# Edits to a helical minibinder against a DUF2141 domain-containing protein

The binder covered a surface of strands and loops on a DUF2141 domain-containing protein from Alphaproteobacteria. This surface included a hydrophobic patch of phenylalanine and methionine, a loop with exposed backbone groups, and the C-terminal end of the chain.

Target sequence: MRSRILTAAIVIAAGFAATSAQAQQGNTINVVVSGIKDNTGSIRCGLFNSADTFPKDDKRLMGVEAPIANGQATCTFTNVPAPGTYAVAYFKAAPGQTKMNTGFMGMPQDPYGFSRNATIGMGPPSFNSAAYAYNGGAVTFPATITYP

Starting binder: DEENLENYSEAELRQMEREIPRMIRVFERLQREHPGSESAAEQAAFLRQLRRMMRLAERRLRAL

Predicted starting complex, target first:
């Protein structure tokens, strides 16, 4: 029966569907924070889309808290509303901590950082120095942490 | 603000003595690790200011 053999061969080719099981998330910014010396606590990240708000925590567009493993943490911002320019500010939080500790002259007391490895001067970095262009889809940016 | 150091209380001067060395270490490392930073000139200027403030605070504390 010649026709039955041909039908079986076509079914085997359907295995291609398994390669798409992990479809990429749409409109997502991932920030991979590295250089973390120990895995205690978490990394808290804020996403910003304007110079008027960056890096004021109470004015962030979105906030996420990421667990630390193997000296790094990934902050994932889903449902990013539009293409544009975005900056990220982050700090290492102790368990239960929701705000960065600041000390003399407003200096950070917790490990911290900003996108594009923007650095502080007398105050925080400018939004433009920290901002990435975002053109939609899923993207991943590297970042490092600064120990005060 | 270094010109206003004479208005600082002893408690504030003691806090400066504790905190300024840490701040100097942070900025020295930023300069070493991020020499192309857009903030590099500000960091250098601030380092000079911090070192001056530290010397003045130490002098004021010795005079108390």
């Amino acid at each position: 029966m010649r026709s039955r053999i041909l039908t079986a061969a076509i079914v085997i080719a359907a295995g291609f569907a398994a390669t798409s099981a992990q479809a990429q998330q749409g409109n997502t910014i991932n920030v991979v924070v590295s250089g973390i010396k120990d895995n205690t606590g978490s990394i808290r990240c804020g996403l910003f889309n304007s110079a008027d708000t960056f890096p004021k925590d109470d004015k962030r567009l979105m906030g996420v808290e990421a667990p630390i493993a193997n000296g790094q943490a990934t902050c994932t911002f889903t449902n990013v509303p539009a293409p544009g320019t975005y900056a990220v500010a982050y700090f290492k939080a102790a368990p239960g901590q929701t705000k960065m500790n600041t000390g003399f002259m407003g200096m950070p007391q917790d490990p911290y950082g900003f996108s594009r490895n923007a650095t502080i001067g007398m105050g925080p970095p400018s939004f433009n120095s920290a901002a990435y262009a975002y053109n939609g889809g899923a993207v991943t940016f590297p970042a490092t942490i600064t120990y005060p | 603000d270094e010109e206003n150091l004479e208005n600082y209380s002893e408690a504030e001067l003691r806090q400066m003595e504790r905190e300024i060395p840490r701040m100097i270490r942070v900025f020295e490392r930023l300069q070493r690790e991020h020499p192309g930073s857009e903030s590099a000139a500000e960091q250098a200027a601030f380092l000079r200011q911090l070192r001056r403030m530290m010397r003045l605070a130490e002098r004021r504390l010795r005079a108390l």

All structures and outcomes described here were computed, and none was measured experimentally. Below, residues numbered up to 64 belong to the binder, and those above 100 to the target.

Initially, the binder's first helix lay across F104, M105, M107 and P148. Its connecting loop met T119, and its second helix touched M105 and the stretch from T119 to M122.

## V26F+R29V+E42I

V26F+R29V+E42I was far less likely to bind than the starting design, by the model. The replaced residues had touched P148, the Y147 backbone and G121, respectively. No reliable pose emerged, leaving the cause unresolved.

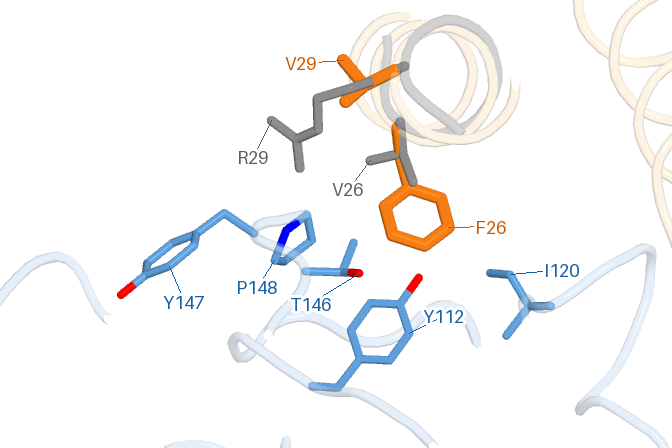
V26F and R29V overlaid on the earlier pose near Y147 and P148, with old side chains gray, new ones orange and target residues blue. Only one of the repeated predictions is pictured each time, with dashes for its possible hydrogen bonds; a bond that most other predictions lack is treated as absent in the text.

## S39L+E42K

Predicted binding was weaker with S39L+E42K. S39 had hydrogen-bonded to the T119 backbone, and E42 had rested against G121. Leucine may have suited that polar site poorly, but the placement was uncertain and the charge reversal could also have mattered.

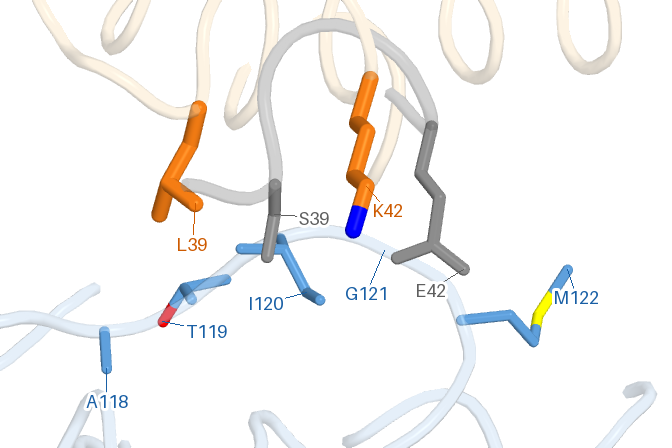
S39L and E42K beside T119, I120 and G121.

## Q15E+S39N+F46L

Q15E+S39N+F46L was predicted to stabilize the complex and became the best design so far. N39 kept the hydrogen bond to the T119 backbone and added packing against I120 and G121, while E38 gained a bond to the S126 backbone. E15 only grazed F104, L46 retained M122 but not M105, and R22 lost its bond to Q109. A closer loop fit plausibly outweighed these losses, although no edit was isolated. All three were carried forward.

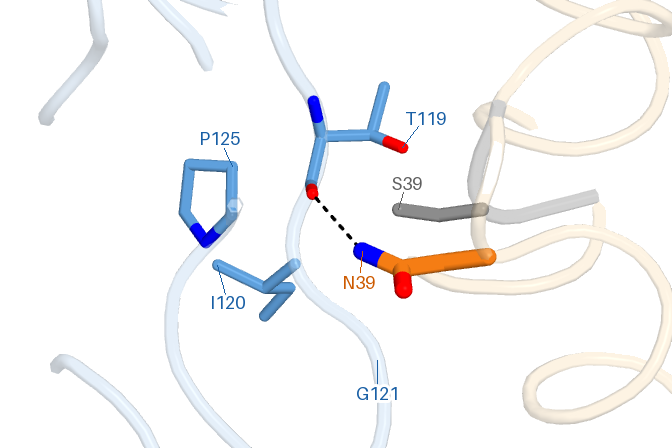
S39N beside T119, I120 and G121.

## S37A+A44R+Q49F

S37A+A44R+Q49F was far inferior to the new best design by the score, and could not be placed reliably. Only S37 had made a steady contact, so losing its hydrogen bond to T119 was one possible cause.

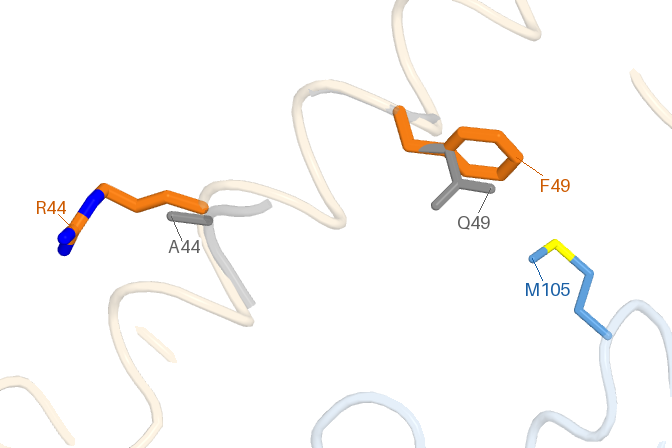
Q49F and A44R overlaid on the earlier pose, with M105.

## E15K+M23K+F27M

E15K+M23K+F27M was predicted to destabilize the complex greatly. M23 had covered F104, M105 and M107, and F27 had touched M107 and I120. The pose was unresolved, but burying lysine in this hydrophobic patch would probably be costly.

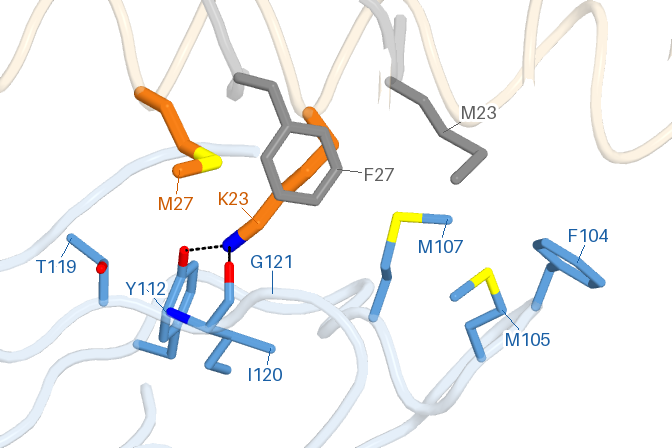
M23K and F27M among F104, M105, M107 and I120.

## L30Q+E38Q+E42V

With L30Q+E38Q+E42V, predicted binding was much weaker and the pose uncertain. L30 had leaned on T119, E38 had hydrogen-bonded to S126 and S129, and E42 to the M122 backbone. Several supports may have been disturbed together.

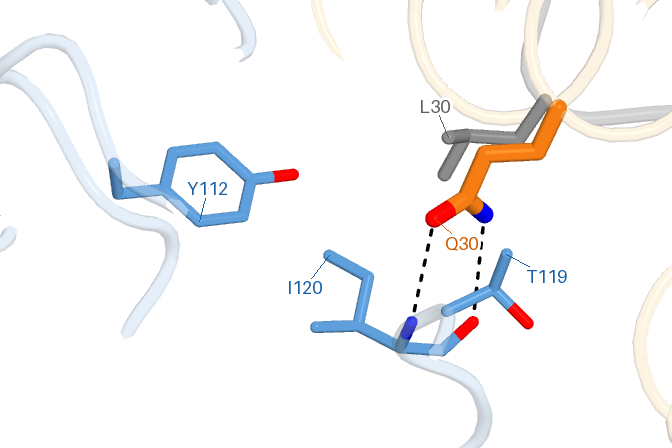
L30Q near Y112, T119 and I120.

## S37R+N39V+L46K

The model rated S37R+N39V+L46K much less likely to bind and found no convincing arrangement. Two hydrogen-bond partners of T119 were replaced, and a charge supplanted the leucine against M122; either could have contributed.

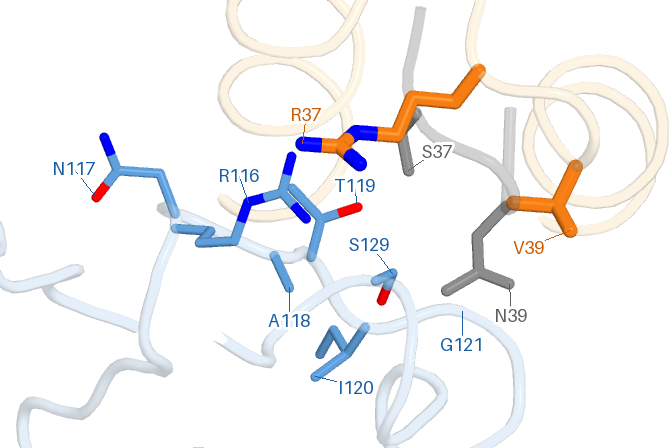
N39V and S37R overlaid on the earlier pose near T119, I120 and G121.

## R22K+V26N

R22K+V26N was markedly inferior by the score. Both original residues had packed against P148. Asparagine may have been a poor partner for the nonpolar proline ring, though no dependable pose was available to confirm this.

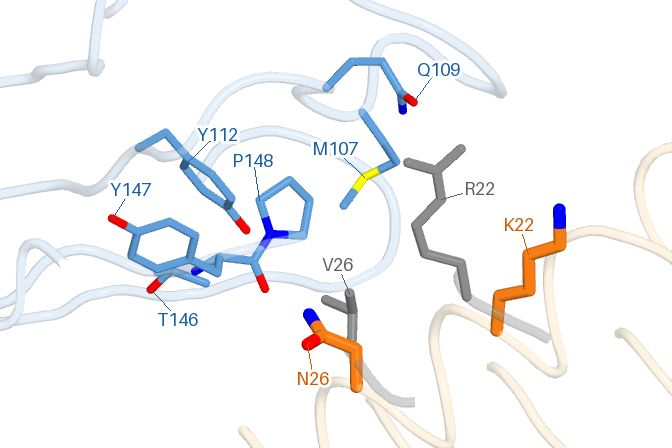
V26N and R22K near M107, Y112 and P148.

## E42R+Q43K

E42R+Q43K made predicted binding far weaker, with no settled pose. E42 had hydrogen-bonded to the M122 backbone, and Q43 to T119 and the I120 backbone. Longer, positively charged side chains probably could not reproduce that geometry.

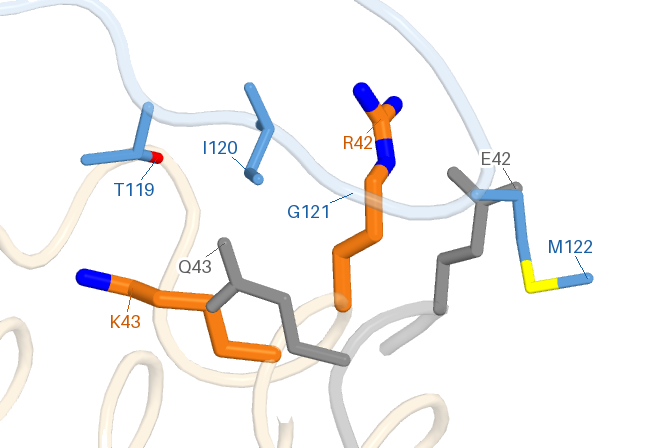
Q43K and E42R beside T119, I120 and M122.

## E15L+E19L

E15L+E19L was predicted to destabilize the complex severely. E19 had lain against F104, which E15 only brushed. Leucine might seem suited to an aromatic neighbour, yet the variant had no reliable placement, and the contacts did not explain why.

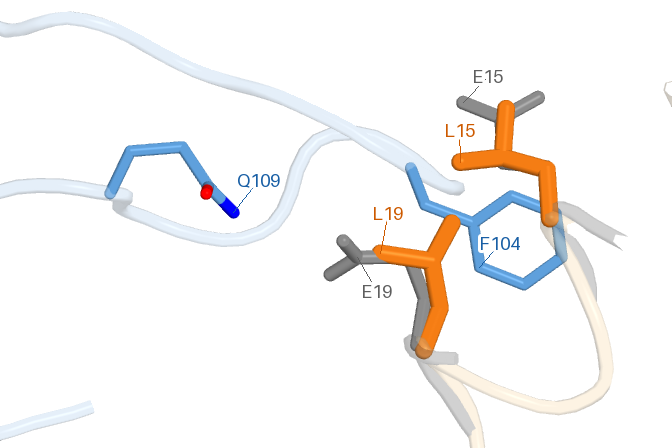
E19L and E15L overlaid on the earlier pose near F104 and Q109.

## E19R+E38D

By the model, E19R+E38D was far less likely to bind, and its position was uncertain. The shorter aspartate may have fallen short of S126 and S129, while arginine reversed the charge beside F104.

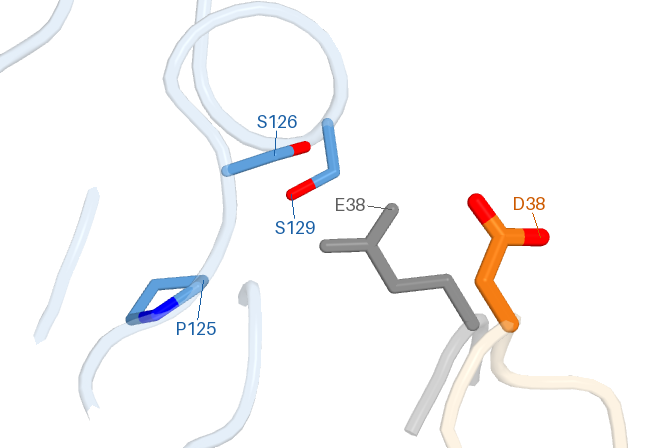
E38D overlaid on the earlier pose near P125, S126 and S129.

## E15K+Q43E

E15K+Q43E scored as far inferior and yielded no trustworthy pose. E15 had made little contact, whereas Q43 had bonded to T119 and I120. Glutamate lacks glutamine's side-chain hydrogen-bond donor, which may explain part of the loss.

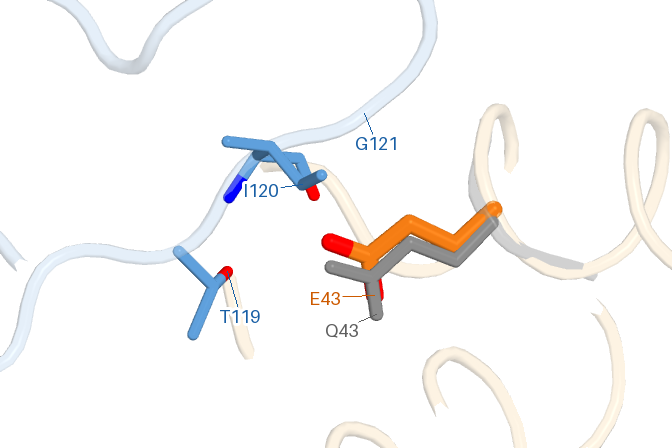
Q43E overlaid on the earlier pose near T119, I120 and G121.

## E15L+L30Y+E38S

For E15L+L30Y+E38S, predicted binding was much weaker. Tyrosine could have crowded T119, where L30 had sat, and serine could have missed S126 and S129. The new contacts could not be established.

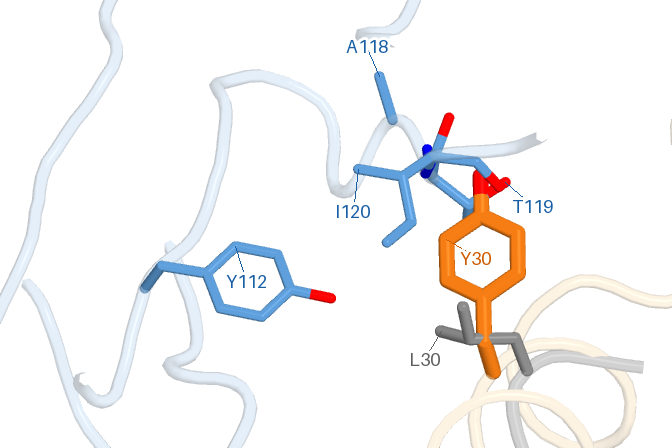
L30Y overlaid on the earlier pose near Y112, T119 and I120.

## R22Q+V26T

R22Q+V26T was predicted to destabilize the complex strongly, leaving no clear pose. Both edits altered contacts with P148. Threonine resembles valine in shape, so its added polarity, or the loss of arginine, may have been responsible.

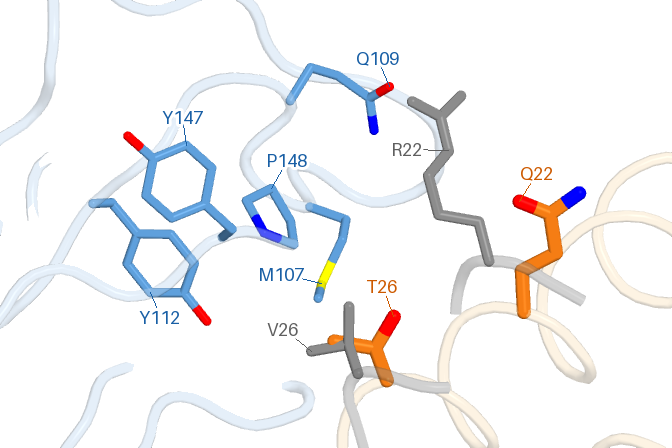
V26T and R22Q near Q109, Y112 and P148.

## V26L+S37L

V26L+S37L was inferior by the score. L26 still touched P148, but L37 gave up the hydrogen bond to T119. L30 also left T119, and E38 lost its bonds to S126, suggesting that the binder's loop had loosened.

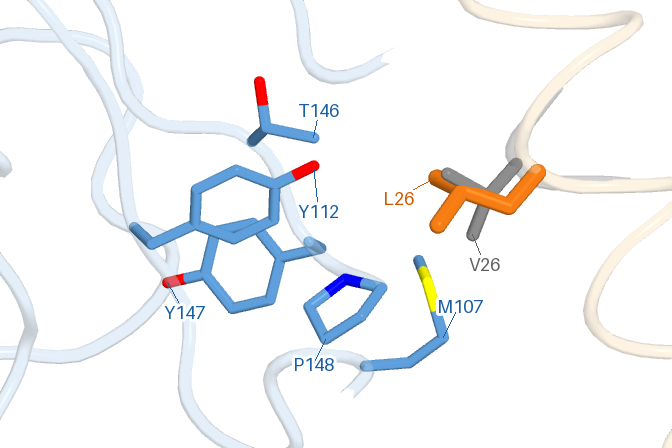
V26L near M107, Y112 and P148.

## V26F+L30I+L46F

V26F+L30I+L46F was less likely to bind, by the model. F26 reached M107 and T146 as well as P148, while I30 and F46 retained T119 and M122, respectively. However, N39 lost its packing against I120 and G121, which may have outweighed the gains.

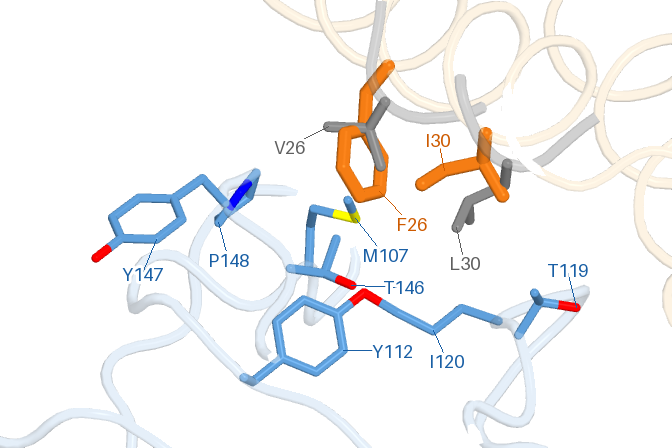
V26F and L30I near M107, T119, T146 and P148.

## E15T+E19M+N39Q

E15T+E19M+N39Q gave far weaker predicted binding and no credible placement. Glutamine's extra methylene may have spoiled the fit of N39 along T119 to G121, although the two edits beside F104 could also have contributed.

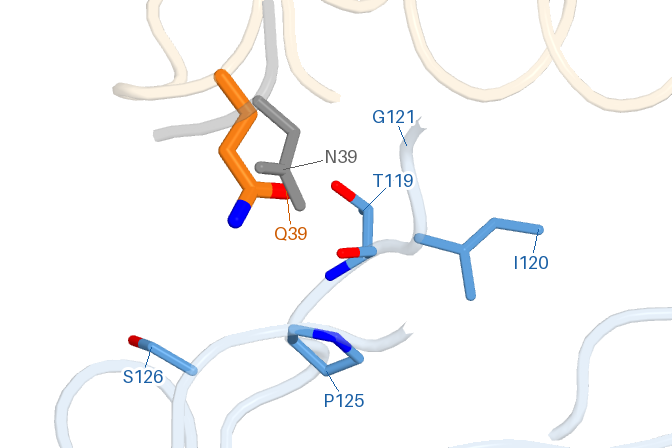
N39Q overlaid on the earlier pose near T119, I120 and G121.

## R22K+V26H

R22K+V26H gave far stronger predicted binding, and both edits were carried forward in the best design so far. K22 no longer held P148. H26 kept its own P148 contact, added packing against M107 and Y112, and hydrogen-bonded to Y112.

The earlier R22K+V26N variant differed only at position 26, so histidine accounted for the gap between them. Its ring plausibly combined packing with a well-placed polar group, which asparagine, threonine, leucine and phenylalanine could each offer only in part.

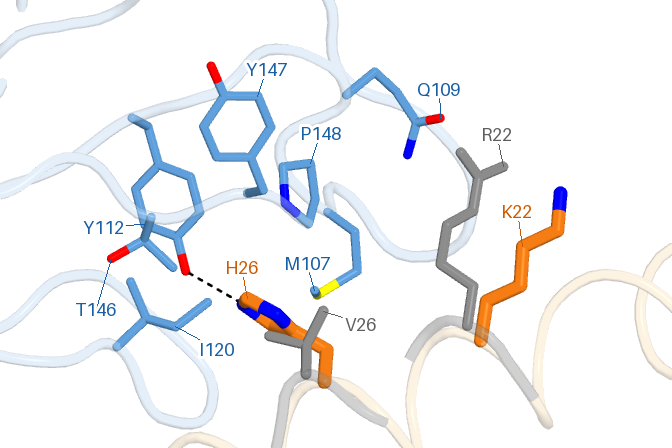
V26H and R22K near M107, Y112 and P148.

## S37A+A44R+R59E

S37A+A44R+R59E was far inferior by the score to the design carrying H26. A37 lost the hydrogen bond to T119, and N39 no longer packed against I120 and G121. Positions 44 and 59 had no persistent target contact before or after, which pointed to S37A without isolating it.

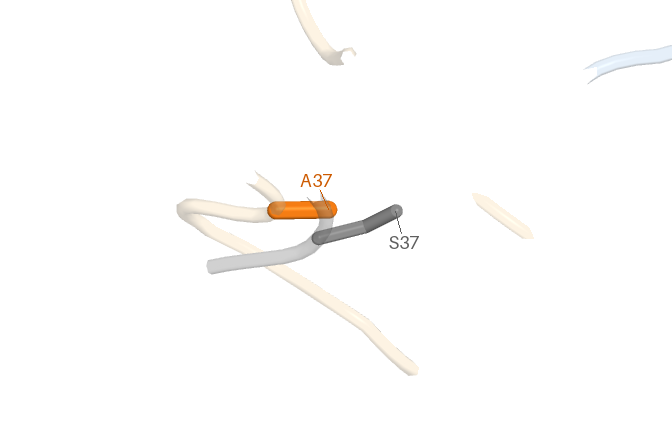
S37A, with the old binder overlaid on the new pose.

## Q15E+R22K+V26H+S39N+F46L

The best design overall carried Q15E+R22K+V26H+S39N+F46L. It was far superior to the start by the score, and its interface was confidently predicted.

Final binder: DEENLENYSEAELREMEREIPKMIRHFERLQREHPGSENAAEQAALLRQLRRMMRLAERRLRAL

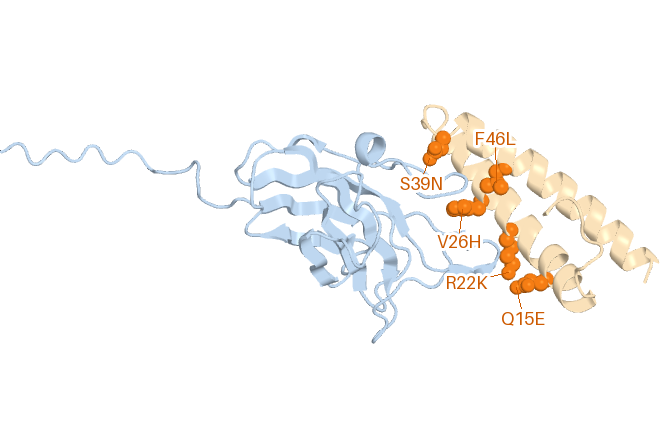
The final complex, with the target pale blue, the binder pale orange and side chains that differ from the start as orange spheres.

## What the predictions favored

On the target's hydrophobic patch, the predictions favored nonpolar cover: M16, I20 and M23 against F104, M23 and F27 against M107, and M23 and L50 against M105. Glutamates remained at positions 15 and 19. Position 26 did best with histidine, which packed among M107, Y112 and P148 and hydrogen-bonded to Y112, while R29 bonded to the Y147 backbone.

From T119 to S129, they favored polar side chains of the appropriate reach. S37, N39 and Q43 hydrogen-bonded to T119, with L30 packed alongside, while E38 bonded to S126 and S129, and E42 to the M122 backbone.

Because edits came in groups, the individual cautions remain inferences. The predictions argued against removing the S37 hydroxyl, altering the length or chemistry of E38, N39 or Q43, placing positive charge at 23, 42 or 46, and using small polar residues at 26.